The target is a DUF2384 domain-containing protein from Alphaproteobacteria.

Target sequence: MSAAKSVAAAVSGSIDTAQTRDALEIFSEIAEHWGLSTDQQINLLGSPARSTFFKWKKEGGTLPADTQERLSHIYSIYKALEILLPDTSVADGWMKRSNRAFAGESALERALTGLSGVYEVRRYLDAQRG

Starting nanobody, numbered sequentially: QVQLQESGGGLVQAGGSLRLSCAASGSTFNIFAMGWYRQAPGKEREFVAGILLEIVTKYADSVKGRFTISRDNDTVYLQMNSLKPEDTAVYYCAASKGFGFRPESEPSYWGQGTQVTVSS

The two are predicted to dock like this:
């Protein structure tokens, strides 16, 4: 657990105001691509208070380790979709499309259930890449 | 784990252009940020440009409007126009698993560098 603690501390300790704003800028672009509502965005980031969410976007701040992990998965999902689905409109729509792999739910519905759901979507897509 | 290979450096007259390329290979699944740093003789290495997920770009003030970063999968490009003698440096490709590419960032991987020389 030392290595895991060290990695988490390095990620938390190296996140600054500019880095937080960059992370939220990227997330907002992804959210626009996927057509996410503000409530869905807040959920995917670990349900921060709405004021905290907008503060992160405008001014930055310290992101919780849980939120950093969620962002990492979300970035990996976006990257995987661009690789697997070269047509941008197909890739952008995939999160909301019904999917047999998720028992007829969309990948977005699965991701909204919590961190484990986000990770499940990431693992599914990683498996498709190779 | 990840190897970065730069190309495209060389000698060019002031006002000219060069295009640098950097291909990443290996375990690239979690490489979210790629970019360029440069180091002139006797100076500190400095951030030049970075790109996240092909959608967010950042530039050092000294190159804004002259340099354009772009990306195609695991290959990143730096188009350098209106080159000045002050742009002379070794240019290093960098890649990161982190969330940003600021001057004090700790990129996870570095290329070997490619020389860019801009003569008067």
């Amino acid at each position: 657990m030392s290595a895991a603690k060290s990695v988490a501390a390095a990620v938390s300790g190296s996140i600054d105001t500019a880095q937080t704003r960059d992370a939220l800028e990227i997330f907002s672009e992804i959210a626009e691509h996927w057509g996410l509502s503000t409530d869905q965005q807040i959920n995917l980031l670990g349900s921060p208070a709405r004021s905290t969410f907008f503060k992160w976007k405008k001014e930055g701040g310290t992101l919780p380790a849980d939120t950093q992990e969620r962002l990492s998965h979300i970035y990996s999902i976006y990257k995987a979709l661009e690789i697997l689905l070269p047509d941008t409109s197909v890739a952008d729509g995939w999160m909301k499309r019904s999917n047999r792999a998720f028992a007829g739910e969309s990948a977005l519905e699965r991701a909204l259930t919590g961190l484990s759901g986000v990770y499940e979507v990431r693992r599914y897509l990683d498996a498709q890449r190779g | 784990q990840v190897q970065l290979q730069e190309s495209g450096g060389g000698l060019v007259q002031a006002g000219g252009s060069l295009r640098l390329s950097c291909a990443a290979s290996g375990s690239t699944f979690n490489i979210f940020a790629m970019g360029w740093y440069r180091q002139a003789p006797g100076k500190e290495r400095e951030f030049v440009a970075g790109i996240l997920l092909e959608i967010v770009t950042k530039y050092a003030d000294s190159v804004k409007g002259r340099f354009t970063i772009s990306r195609d999968n695991d290959t990143v490009y730096l188009q350098m126009n209106s080159l000045k003698p002050e742009d002379t440096a070794v240019y290093y490709c960098a890649a990161s698993k982190g969330f940003g590419f600021r001057p004090e960032s700790e990129p996870s991987y570095w290329g070997q560098g490619t020389q860019v020389t801009v003569s008067s």

All structures and binding changes here are computational predictions, not experimental observations.

## Variant 1: F32->H

In the nanobody's CDR1, F32 rests against target Y75 and S76. With F32->H, the modelled interface deteriorates. Histidine keeps only Y75, and binder T28 and D74 lose their bonds to target K79. The smaller, more polar ring probably fills the site less well. The starting nanobody remains the working design.

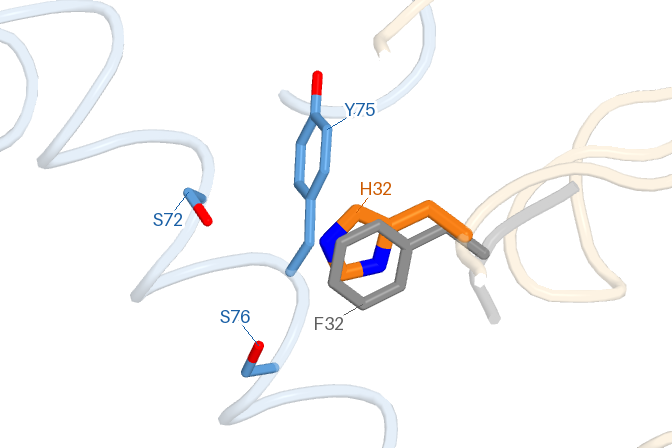
F32->H beside target S72, Y75 and S76, with the old side chain gray, the new one orange and target residues blue. These views use one predicted model apiece and draw its polar contacts as dashes; only those that persist from model to model count as bonds in the text.

## Variant 2: I31->L

CDR1 residue I31 hydrogen-bonds through its backbone to target K79. I31->L is predicted to be neutral and is not kept. Leucine only grazes K79, but its similar size and hydrophobicity may make it an adequate substitute.

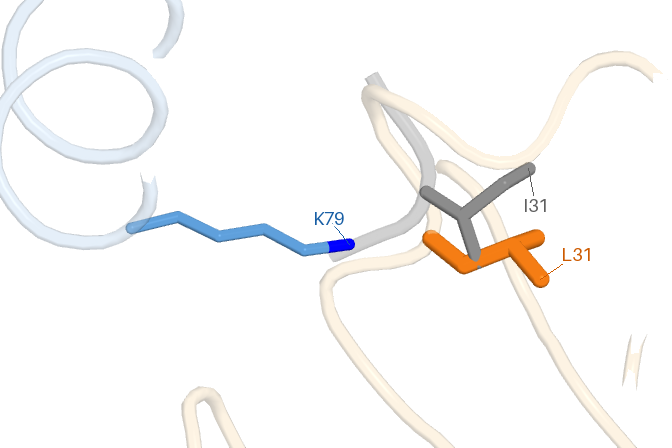
I31->L near target K79.

## Variant 3: I55->L

I55, in CDR2, lies against target E29. The calculation favors I55->L, which joins the working design. Leucine retains E29 and adds target I30 and Y78. Branching one carbon farther from the backbone apparently brings its methyl groups within reach of these hydrophobic side chains.

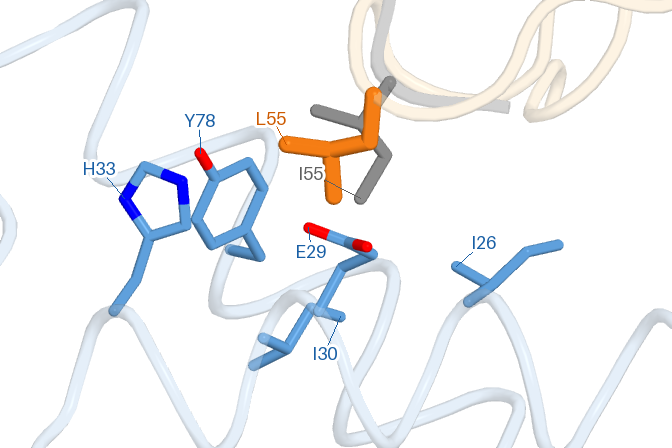
I55->L among target I26, E29, I30, H33 and Y78.

## Variant 4: F99->I

CDR3's F99 covers target I15, A23, Q68, L71 and Y75. F99->I leaves the modelled interface about as good as before and is set aside. Isoleucine trades I15 and A23 for target S72. Binder F29 leaves target D126 and R129, and binder R102 loses its salt bridge to target D22, perhaps offsetting any local gain.

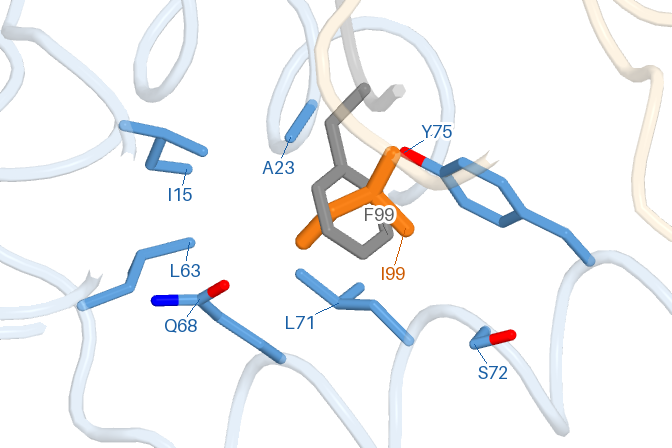
F99->I with target I15, A23, L63, Q68, L71, S72 and Y75.

## Variant 5: F32->L

Binder F32 now touches target S72, Y75 and S76. By the score, F32->L is far inferior. Only Y75 stays in contact, while binder T28 and F29 lose their hold on the target. Hydrophobicity alone seems insufficient without the broad ring.

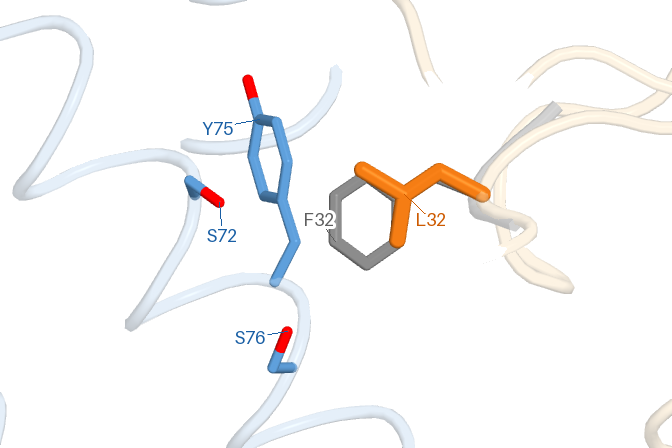
F32->L beside target S72, Y75 and S76.

## Variant 6: I31->D

I31->D puts a negative charge on the CDR1 residue whose backbone bonds to target K79. The calculation disfavors it. No salt bridge forms with the lysine. Instead the nanobody shifts, and both T28 and residue 31 lose their backbone bonds to K79, suggesting that the charge unsettles the loop.

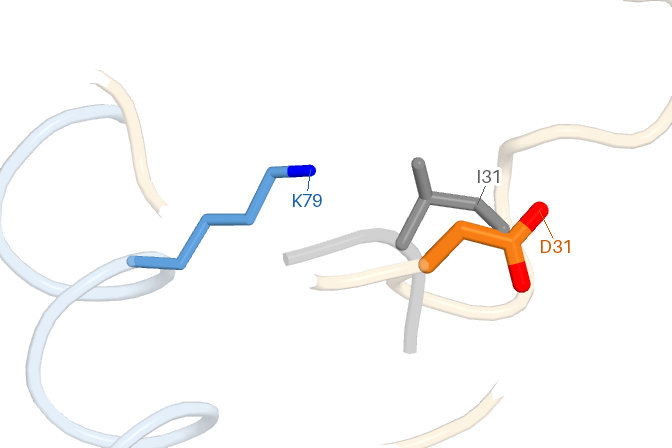
I31->D near target K79.

## Variant 7: K58->D

K58, in CDR2, forms salt bridges with target D22 and E25. Reversing its charge with K58->D is predicted to be deleterious. Aspartate finds no lasting partner, probably because it is short and repelled by this acidic patch. Binder V56 also loses target E25, and binder F99 loses target A23.

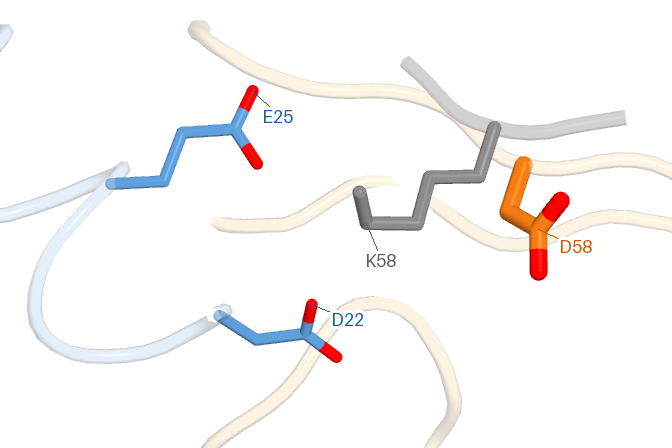
K58->D with target D22 and E25.

## Variant 8: F32->P

F32->P replaces the CDR1 ring that spans target S72, Y75 and S76. The modelled interface deteriorates. Proline scarcely reaches Y75, the nanobody repositions, and binder T28 and I31 no longer bond to target K79. Proline's constrained backbone may compound the loss of the ring.

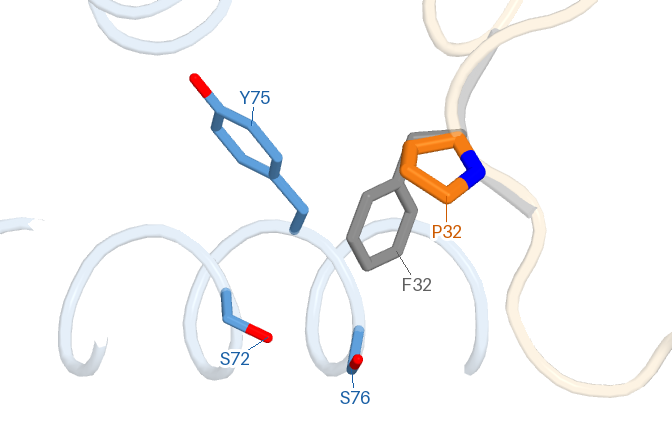
F32->P beside target S72, Y75 and S76.

## Variant 9: E54->S

CDR2's E54 sits close to another negative charge, target E82. E54->S is predicted to be beneficial and is carried forward with L55. Serine hydrogen-bonds to E82, so a likely repulsion becomes an attraction. Binder L53 gains target Y78, although binder F29 separates from target D126 and R129.

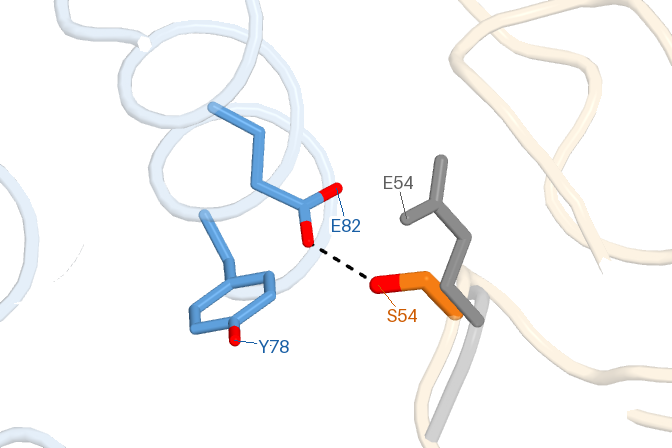
E54->S with target Y78 and E82.

## Variant 10: L53->G

L53, also in CDR2, nestles against target I26, Y75 and Y78. L53->G is strongly disfavored by the calculation. Glycine makes no persistent contact, presumably leaving a gap in a hydrophobic patch. Binder R102 also loses a hydrogen bond to the backbone of target A18.

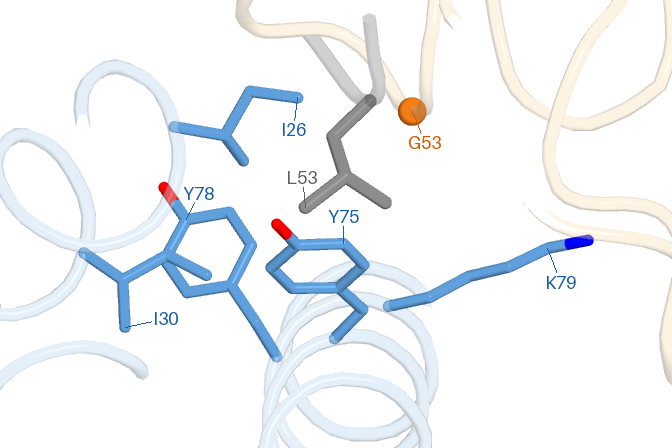
L53->G among target I26, I30, Y75, Y78 and K79.

## Variant 11: F99->I

F99->I returns, now alongside S54. Here binder F99 touches target A23, Q68, L71 and Y75. The modelled interface improves, and I99 enters the working design. Isoleucine gives up A23 but adds target I15 and S72. Elsewhere, binder L53, K58 and R102 lose contacts with target Y78, E25 and A18, respectively.

Reaching I15, which isoleucine misses in variant 4, may help, and binder F29's contacts are already gone. The contacts do not settle the cause, but an edit's predicted value can evidently depend on its background.

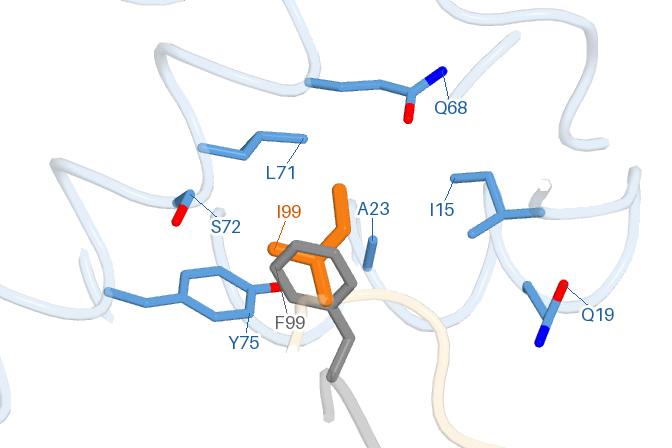
F99->I with target I15, Q19, A23, Q68, L71, S72 and Y75.

## Variant 12: L55->G

L55->G removes the CDR2 side chain lying across target E29, I30 and Y78. The variant is far inferior by the score. The model cannot place it reliably, so its contacts are unknown, but lost hydrophobic packing is a plausible cause.

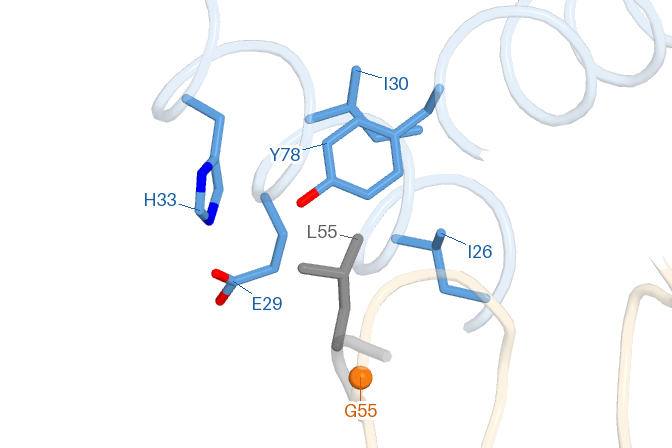
L55->G overlaid on the working design's pose, with target I26, E29, I30, H33 and Y78.

## Variant 13: L53->V

Binder L53 now contacts target I26 and Y75. Shortening it with L53->V is predicted to be highly deleterious, and the binding arrangement becomes uncertain. Taken with the glycine result, this suggests that the site needs leucine's reach.

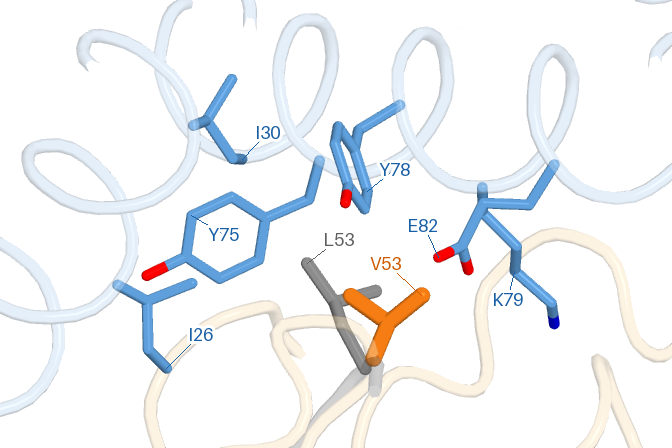
L53->V overlaid on the working design's pose, with target I26, I30, Y75, Y78, K79 and E82.

## Variant 14: F32->V

At this stage binder F32 leans on target Y75 and S76. The calculation disfavors F32->V. Valine retains Y75 alone and is probably too small to cover both helix residues.

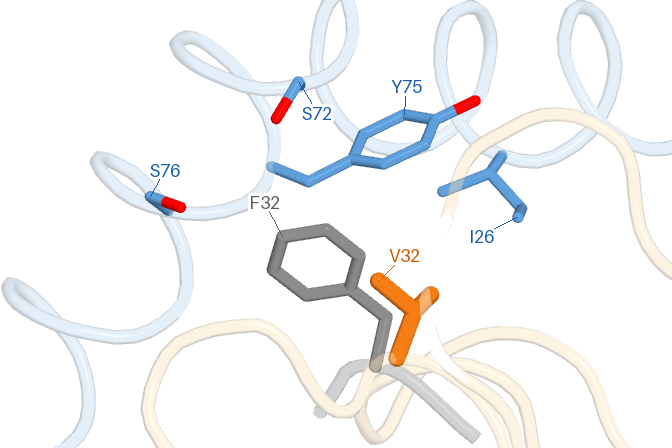
F32->V with target I26, S72, Y75 and S76.

## Variant 15: V56->A

CDR2's V56 sits against target E25 and I26. With V56->A, the modelled interface deteriorates sharply, and no dependable docking arrangement emerges. Valine's two methyl groups may be needed to shield hydrophobic I26 from water.

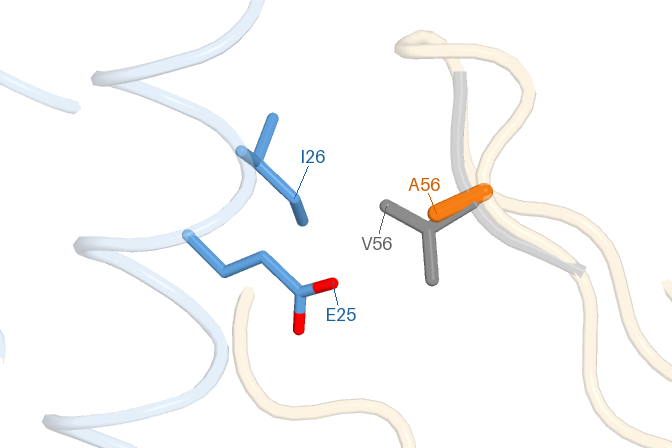
V56->A overlaid on the working design's pose, with target E25 and I26.

## Variant 16: I31->K

I31->K adds a positive charge where the CDR1 backbone bonds to target K79. A strongly deleterious effect is predicted. The new lysine only brushes K79, and binder T28 loses its bond too, although binder K58 regains target E25. Repulsion may contribute, but aspartate's result suggests that either charge disturbs the loop.

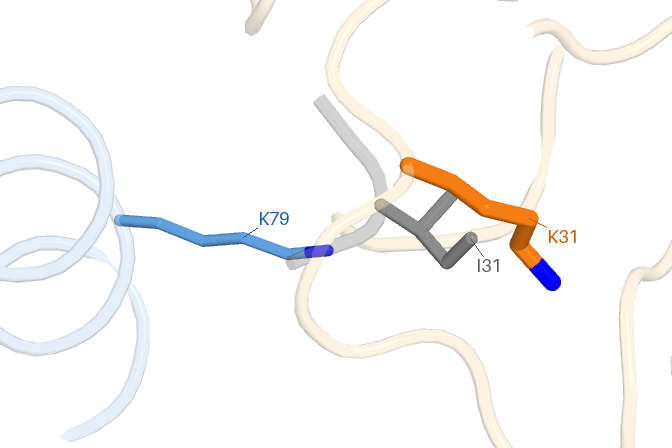
I31->K near target K79.

## Variant 17: I31->Y

I31->Y places an aromatic ring on the same binder residue, again at the backbone bond to target K79. By the score, it is greatly inferior. The nanobody moves and both backbone bonds to K79 vanish. Binder F32 leaves target S76, and framework N73 leaves target I83. Tyrosine is probably too bulky for this loop arrangement.

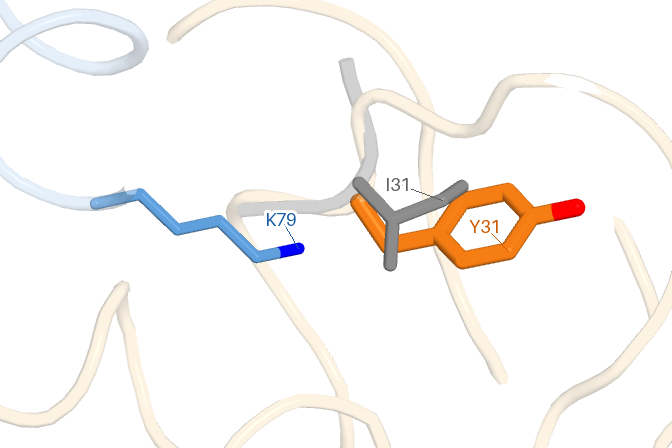
I31->Y near target K79.

## Variant 18: F32->I

F32->I exchanges the binder's ring on target Y75 and S76 for a branched chain. The edit is disfavored by the calculation, even though binder N30, L53 and K58 gain contacts with target R122, Y78 and E25, respectively. Like every replacement tried here, isoleucine keeps at most Y75, suggesting that the ring's wider coverage matters.

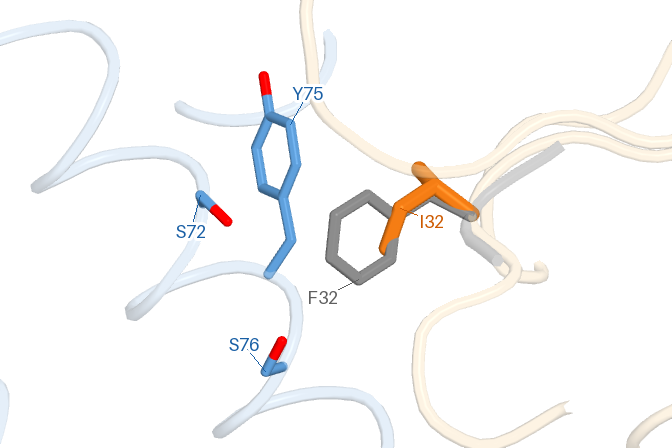
F32->I beside target S72, Y75 and S76.

## What the target wants

The best design carries E54->S + I55->L + F99->I. It is predicted to bind far better than the starting nanobody, with a confidently modelled interface.

Final sequence: QVQLQESGGGLVQAGGSLRLSCAASGSTFNIFAMGWYRQAPGKEREFVAGILLSLVTKYADSVKGRFTISRDNDTVYLQMNSLKPEDTAVYYCAASKGIGFRPESEPSYWGQGTQVTVSS

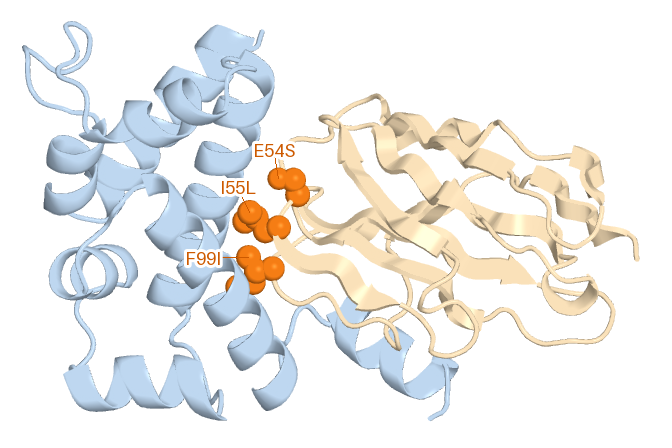
The final complex, with the target pale blue, the binder pale orange and side chains that differ from the start shown as orange spheres.

The predictions favor well-fitted hydrophobic side chains against the target's helices. In CDR2, L53 covers target I26 and Y75, L55 reaches target E29, I30 and Y78, and V56 covers target E25 and I26. In CDR1, phenylalanine at 32 beats every alternative tried against target Y75 and S76. In CDR3, isoleucine at 99 suits the patch around target I15, L71 and Y75, though its advantage appears only with S54 present.

For the polar contacts, the calculation prefers a small hydrogen-bond donor at binder 54, facing target E82, and a positive charge at binder 58, near target D22. It also favors isoleucine or leucine at binder 31, both of which preserve the bond between the binder's T28 backbone and target K79.

The predictions argue against shrinking binder 53, 55 or 56, giving up the phenyl ring at 32, putting a charge or a bulky ring at 31, and placing acidic side chains at 54 or 58.